Mutating a minibinder against a Prevotella DUF2019 protein

The starting design was a 65-residue minibinder with three strands and a helix, and it had no well-defined way of sitting on its target, a DUF2019 domain-containing protein from Prevotella. All structures and binding outcomes here were computed, not measured.

Target, possibly one domain of the protein: MKKITSNDEALKLFEESSIKHSEASETGEYKKCNKNHDIIIACILYLYDSQQLKLLEPFLEHPHVGVRLWAAFVLLSIEREKAEEVLRDIQNGPYGILRGNALYTLKELEKGNLKFPWQWARKEKK

Starting binder: MRTRTIYARVVIYVDDETKDVYVLLRVPEDLDVEKIIERAIEEAREQYPGADVVHVSLSDANPEN

Co-folded model of the target and the binder:
């Protein structure tokens, strides 16, 4: 696991890993997909702990769909309307399997069941 | 009918812990993503009945390229 030491590093890794996750999701490289998923979660947790999730806002307009997907997921917690619009655009766009990730997020949001990585990705036994 | 393989990472919450359940699905190539998600959750709940699903991530797992 890479150690994240700054907000700038977290943002760079978030962007890089969101792209790699998306590309691996479409090429069937699921081990690479899982690796980058873990990196993305670590970036999210770093930014959450720093109270800097807002720094992801520009990524809602990123040219790569993978970056928009992950940023919108996280930003549902602080900018729901903007983030929800991005997720709906992804769901209705030509993005293959990534549409399923957007769909799941929106369905859980509508039910009031959506949980964020800082709620489930931490090992509380420590 | 052409099929594709979908790999799903289903994160569940059980007894104040999270677990990753990895599901490999073979589905018709044109199956709606909504149905793919339903199958992934169903498979995870066969392994952990009553599990609280907190996250699902899908990817293609096409071994033939």
């Amino acid at each position: 696991m890479k150690k994240i030491t700054s907000n700038d590093e977290a943002l760079k890794l978030f962007e890089e890993s969101s792209i790699k996750h998306s590309e691996a999701s479409e090429t069937g490289e699921y081990k690479k997909c899982n690796k980058n998923h873990d990196i993305i979660i670590a970036c999210i947790l770093y930014l959450y702990d720093s109270q800097q999730l807002k720094l992801l806002e520009p990524f809602l307009e990123h040219p790569h769909v993978g970056v928009r997907l992950w940023a919108a997921f996280v930003l549902l917690s602080i900018e729901r309307e903007k983030a929800e619009e991005v997720l709906r655009d992804i769901q209705n766009g030509p993005y293959g399997i990534l549409r399923g990730n957007a769909l799941y997020t929106l369905k859980e949001l509508e039910k009031g069941n959506l949980k964020f990585p800082w709620q489930w990705a931490r090992k509380e036994k420590k | 009918m052409r099929t594709r393989t979908i790999y799903a990472r289903v994160v569940i919450y059980v007894d104040d812990e999270t677990k990753d359940v990895y599901v490999l699905l073979r589905v018709p190539e044109d199956l709606d993503v909504e149905k793919i998600i339903e199958r992934a959750i169903e498979e995870a709940r066969e392994q952990y009945p009553g599990a609280d699903v907190v996250h699902v991530s899908l990817s293609d797992a096409n071994p033939e390229n």

Each variant was built on the template, meaning the best design up to that point, and compared with it. Mutations always refer to the binder.

The thing to know about L58→E, on the third strand, is that it was predicted to weaken the interaction. It exchanged a hydrophobic side chain for an acid, but neither version docked convincingly, so no particular contact could be blamed. The starting design remained the template.

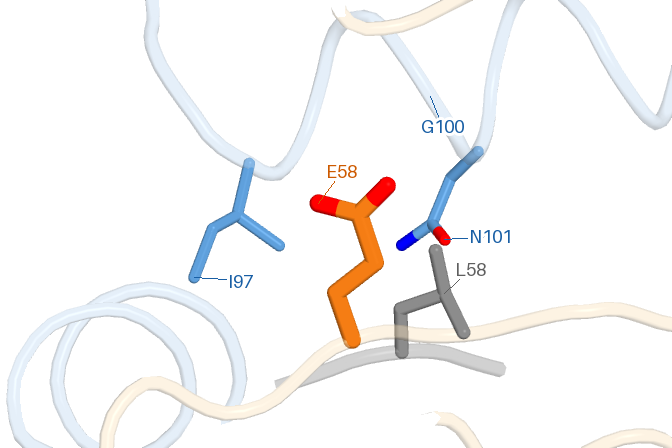
L58→E beside target I97, G100 and N101, with the old side chain gray, the new one orange and target residues blue. Only one of the repeated predictions is pictured each time, with dashes for its possible hydrogen bonds; only those that persist from model to model count as bonds in the text.

For I6→P + T18→E + L58→K, one mutation on each strand, the computed call was worse. Proline removes a backbone hydrogen-bond donor and generally suits strands poorly, and the other two mutations added charges. With the placement still uncertain, their effects could not be separated.

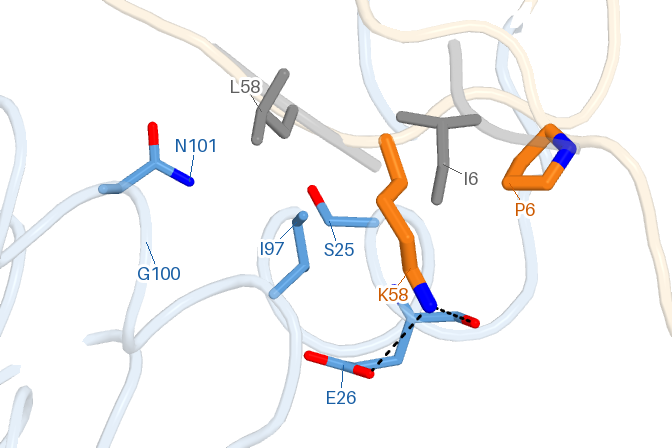
L58→K and I6→P with target S25, E26, I97, G100 and N101.

I37→R + S57→A + D60→Q also came out worse than the template in the prediction. It put a charge on the helix and removed a hydroxyl and a charge from the third strand. Again there was no reliable interface to explain the loss.

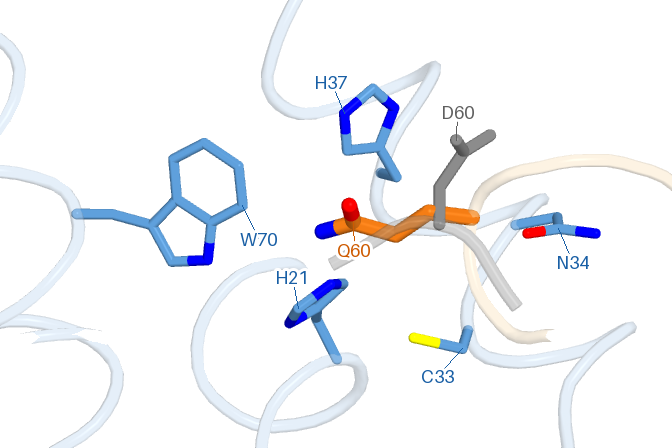
D60→Q near target H21, C33, N34, H37 and W70, with the old binder laid onto the new pose.

Against the template, A61→V likely tied on predicted binding. A slightly larger hydrophobic side chain in the loop after the third strand left the docking as unresolved as before, and it was not kept.

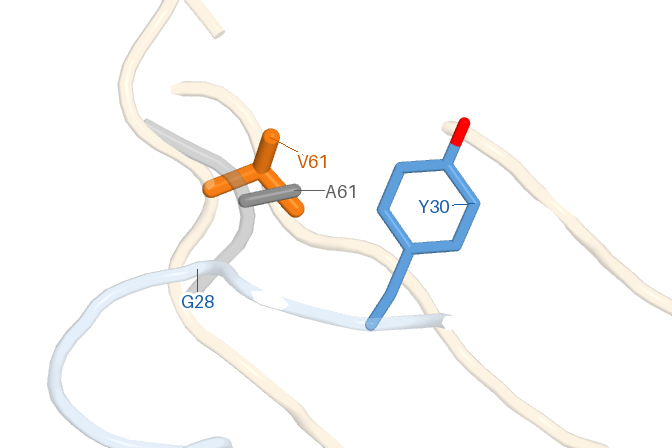
A61→V with target G28 and Y30.

My read on V33→F + V54→L + N65→Q was a large gain in predicted affinity. The binder now took up a definite position. On its helix, F33 lay against target I97, R99 and G100; on its third strand, L54 met target W120; the terminal Q65 made no consistent contact. Glycine leaves room on a helix surface that a phenyl ring can cover, and leucine reaches farther than valine toward a tryptophan. Both are plausible contributors, though no mutation was tested alone. All three went into the new template.

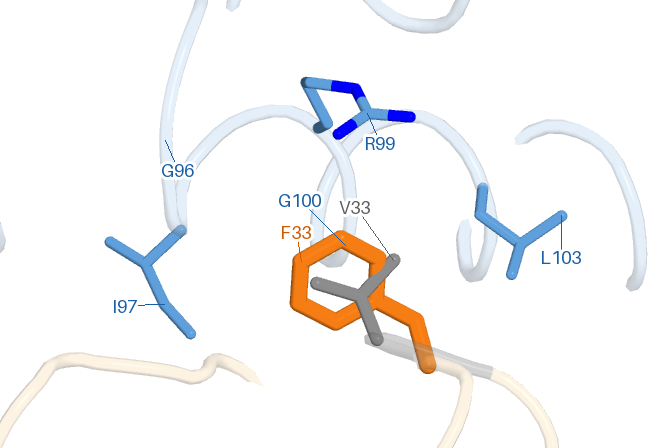
V33→F with target G96, I97, R99, G100 and L103.

Y7→Q, on the first strand, strengthened the modelled interaction. The tyrosine had rested against target Y30 and N34 and hydrogen-bonded to N34. Glutamine kept the Y30 contact and the hydrogen bond with less bulk. Elsewhere, binder I6 reached target I97 and binder L24 reached Y30, although binder D20 also came close to the like-charged target D38. I suspect the slimmer side chain let the sheet settle more snugly. Q7 was carried forward.

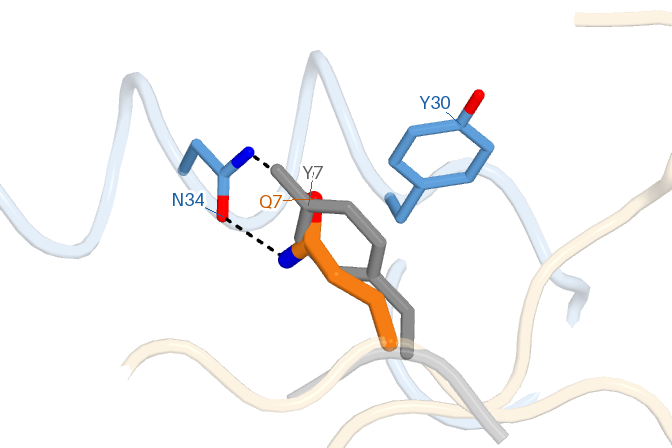
Y7→Q with target Y30 and N34.

On H55→N, in the third strand, the computed call was no difference. Histidine touched target Y104 and W120, whereas asparagine touched only W120. The ring's contact with Y104 was apparently dispensable, and the template kept H55.

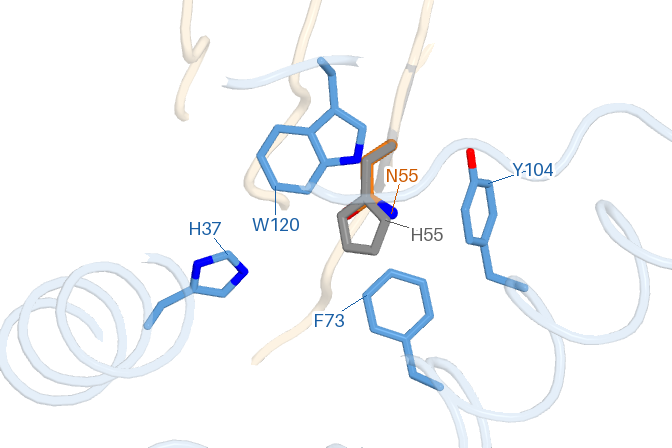
H55→N with target H37, F73, Y104 and W120.

A51→S was predicted to be equivalent to the template. Neither residue at this loop position engaged the target consistently, so the added hydroxyl had no evident partner there.

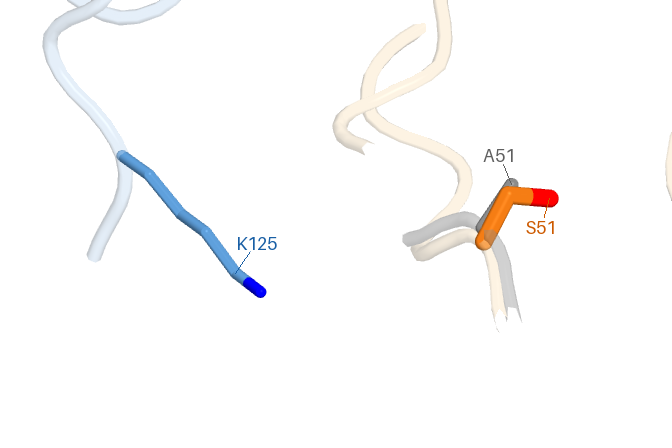
A51→S with target K125.

Set against the template, L58→M was a likely tie in predicted binding. In the docked binder, L58 nestled against target I97 and G100 while its backbone hydrogen-bonded to N101. Methionine preserved all of this, as one might expect from a hydrophobic side chain of similar size. Leucine stayed.

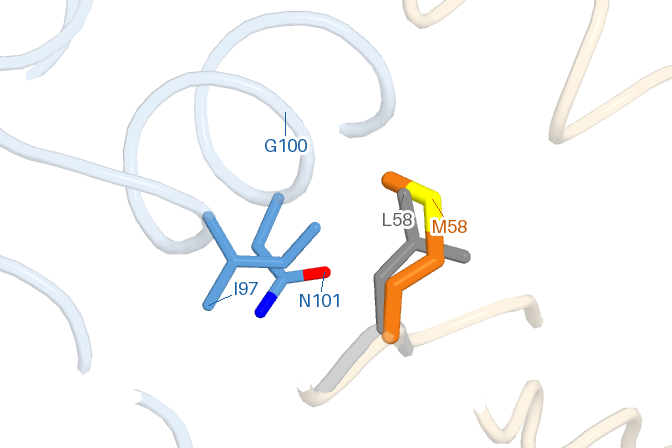
L58→M with target I97, G100 and N101.

I read L58→S as a large loss in predicted affinity. Serine kept the backbone bond to target N101 and still touched I97, but it no longer reached G100, and binder I6 lost its own contact with I97. Taken with the methionine result, this suggested that the site needed enough nonpolar bulk to fill it, and that the backbone bond could not compensate.

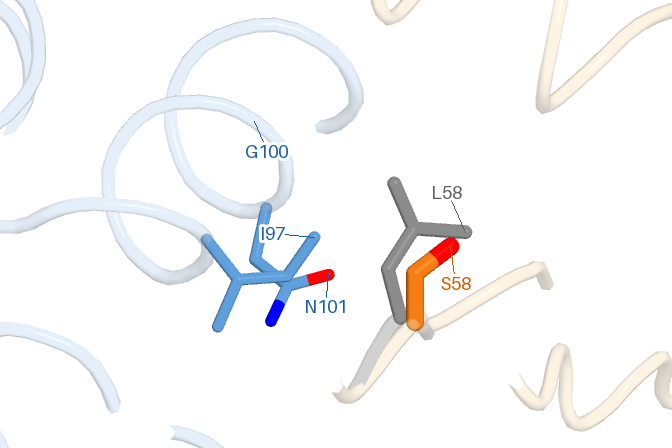
L58→S with target I97, G100 and N101.

D52→E, early in the third strand, left the predicted interaction essentially alone. The aspartate had no persistent partner in this template, and the longer glutamate only grazed target K115. Opposite charges meeting so loosely probably offered little.

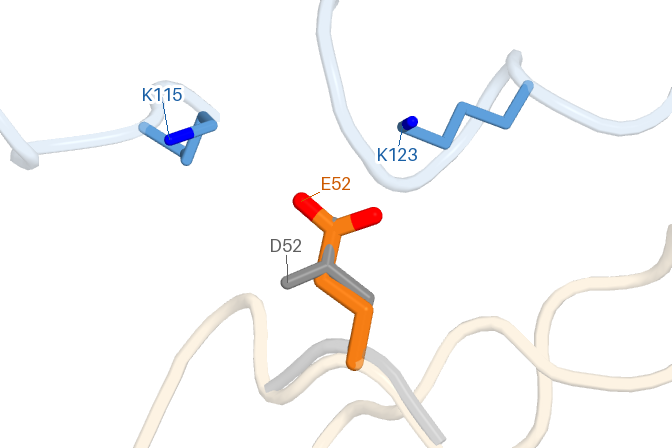
D52→E with target K115 and K123.

For D52→Y, the computed verdict was again no difference. Tyrosine likewise just brushed target K115. Since an acid and an aromatic ring did equally well, the position looked peripheral, and D52 stayed.

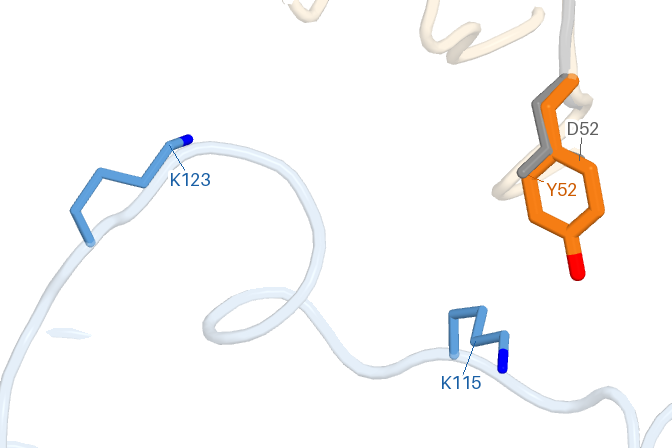
D52→Y with target K115 and K123.

E34→D, on the helix, was modelled as equivalent to the template. Glutamate had leaned on target L103, while the shorter aspartate formed a salt bridge with K107 instead. The trade may simply have balanced, since exposed salt bridges compete with water and often add little. E34 was retained.

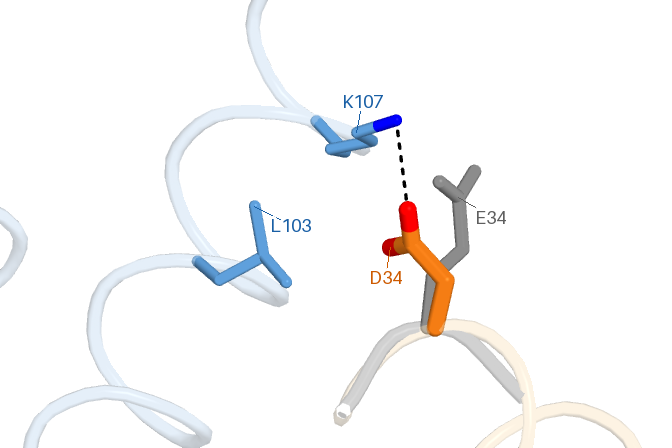
E34→D with target L103 and K107.

Compared with the template, A61→D lost heavily on predicted binding. Both residues touched target Y30, but the surroundings changed: binder S59 lost target C33, and binder N62 lost its backbone hydrogen bond with target G28. Even the easing of the like-charge approach between binder D20 and target D38 did not make up for it. A carboxylate against an aromatic ring probably fitted poorly and displaced the loop. The earlier valine tie said little about this, having come before the binder had a settled position.

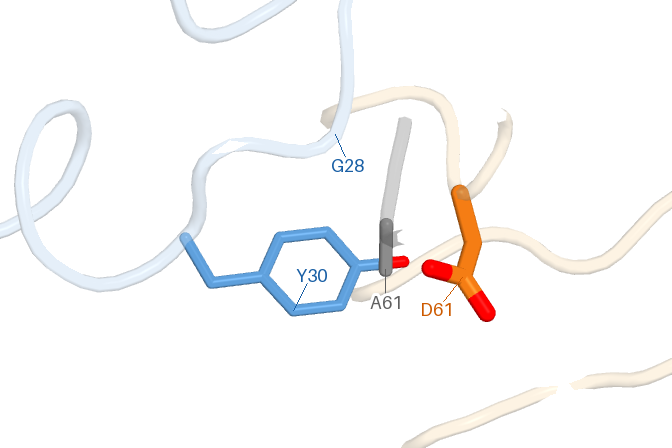
A61→D with target G28 and Y30.

My reading of F33→D was a steep drop in predicted affinity. The phenyl ring had spanned target I97, R99 and G100. Aspartate touched only G100, hydrogen-bonding to its backbone, and binder I6 again lost I97. A new hydrogen bond was apparently a poor substitute for broad nonpolar coverage. This supported the importance of F33, without showing how much of the triple mutant's gain it had supplied.

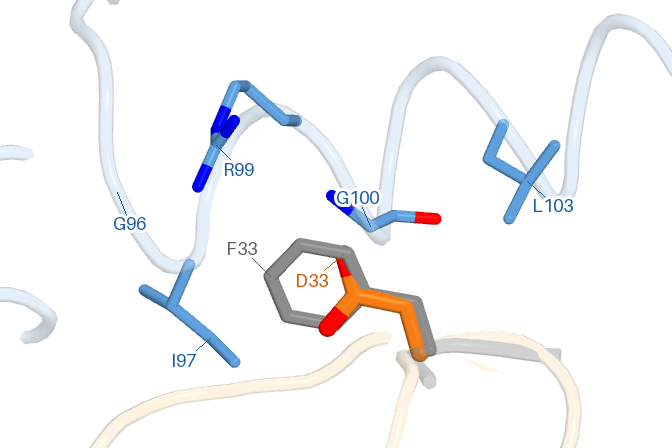
F33→D with target G96, I97, R99, G100 and L103.

D60→N, at the end of the third strand, was predicted to strengthen the interaction. The aspartate already made a backbone-to-backbone hydrogen bond with target S25. Asparagine kept it and added side-chain hydrogen bonds to the backbone of S25 and E26. The likely reason is that an amide can donate to carbonyl oxygens, which a charged carboxylate cannot, and shedding a negative charge near E26 may also have helped. This variant became the template.

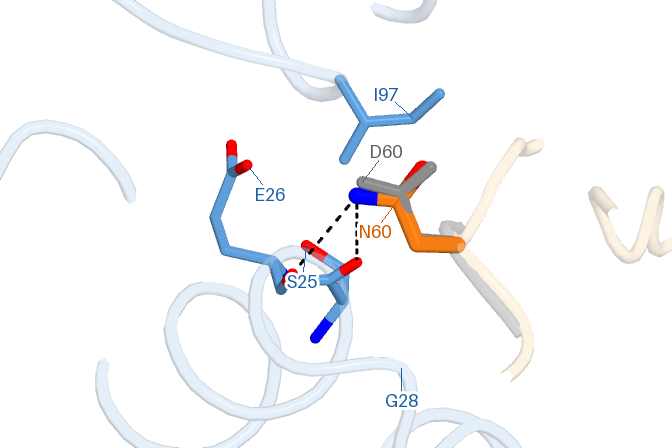
D60→N with target S25, E26, G28 and I97.

Next door, the computed call on S59→N was no difference. Both side chains sat against target S25 and C33. With asparagine, binder L24 lost target Y30 and binder L58 lost G100, and the contacts did not explain why this came at no clear cost. Serine stayed.

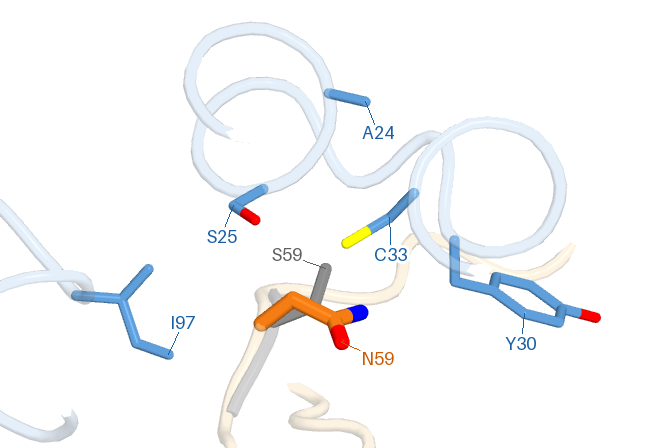
S59→N with target A24, S25, Y30, C33 and I97.

R4→D + E34→N + L58→R was predicted to be far worse than the template, and the binder no longer had a dependable position. R4, on the first strand, had only skimmed target I97, and E34 had only skimmed L103 and K107. L58 had been firmly seated against I97 and G100. A charged arginine in that nonpolar site was my main suspect, though the other two mutations could not be excluded.

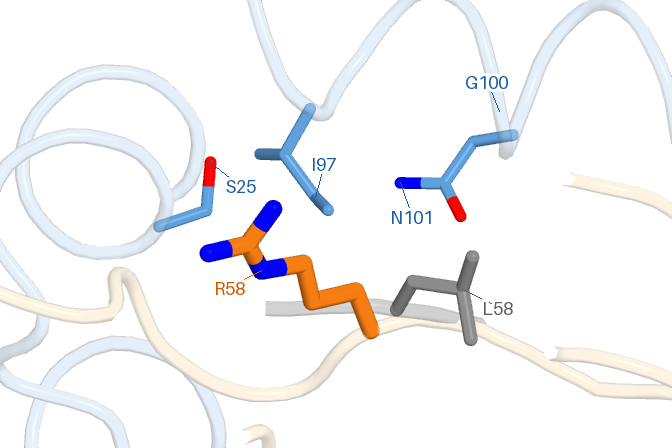
L58→R with target S25, I97, G100 and N101, the variant laid onto the earlier design's pose.

H55→N, now on the template carrying N60, was another likely tie in predicted binding. As before, asparagine kept the contact with target W120 and gave up Y104, reinforcing the impression that the histidine ring was optional. It was not adopted.

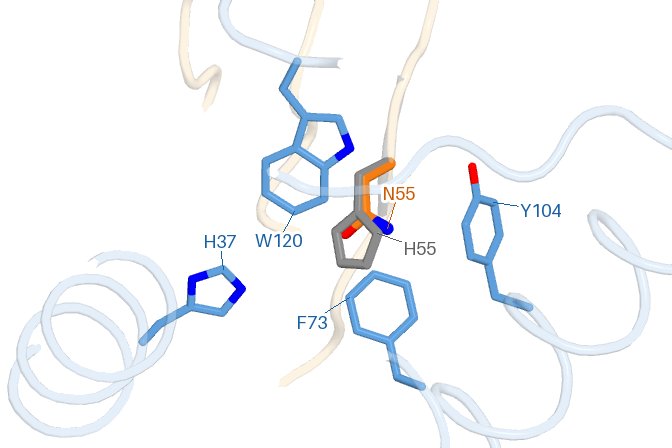
H55→N in the N60 background, with target H37, F73, Y104 and W120.

The best design overall was the start plus Y7→Q + V33→F + V54→L + D60→N + N65→Q. It was predicted to bind far better than the starting design, through a confidently modelled interface.

Final binder: MRTRTIQARVVIYVDDETKDVYVLLRVPEDLDFEKIIERAIEEAREQYPGADVLHVSLSNANPEQ

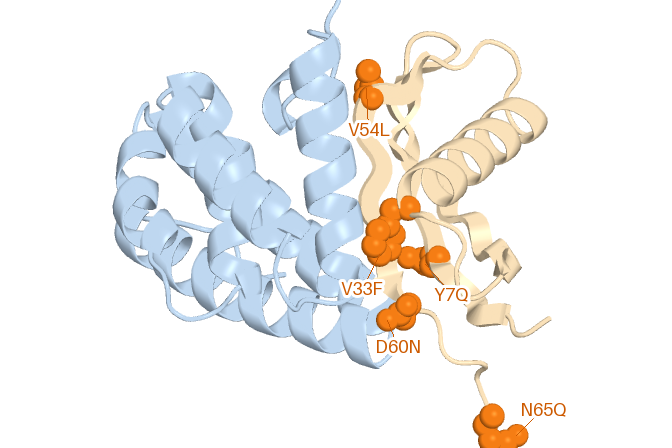
The whole final complex, with the target pale blue, the binder pale orange and side chains differing from the start as orange spheres.

What the predictions favored most clearly was nonpolar coverage of the target helix around I97 and G100. That meant a large hydrophobic residue such as phenylalanine at binder 33 and leucine or methionine at 58, with I6 alongside. Binder I37, H55 and V56 covered target Y104, and V11, T18, L54 and H55 surrounded W120, although apart from H55 these were never varied alone.

Around target S25 to N34, the predictions favored compact, neutral side chains: an asparagine at binder 60 to bond with exposed backbone, glutamine over tyrosine at 7 to meet Y30 and N34, and alanine over aspartate at 61. Binder R9 added a salt bridge with target D38 and hydrogen bonds to H37 and the backbone of N34, but its contribution went untested, as did the cost of binder D20 lying near D38.

Binder positions 34, 51, 52, 55 and 59 tolerated the substitutions tried, even though D52 paired with target R122 in the final model. The things to avoid, by these predictions, were a small polar residue at 33 or 58, an acid at 60 or 61, and probably any charge at 58.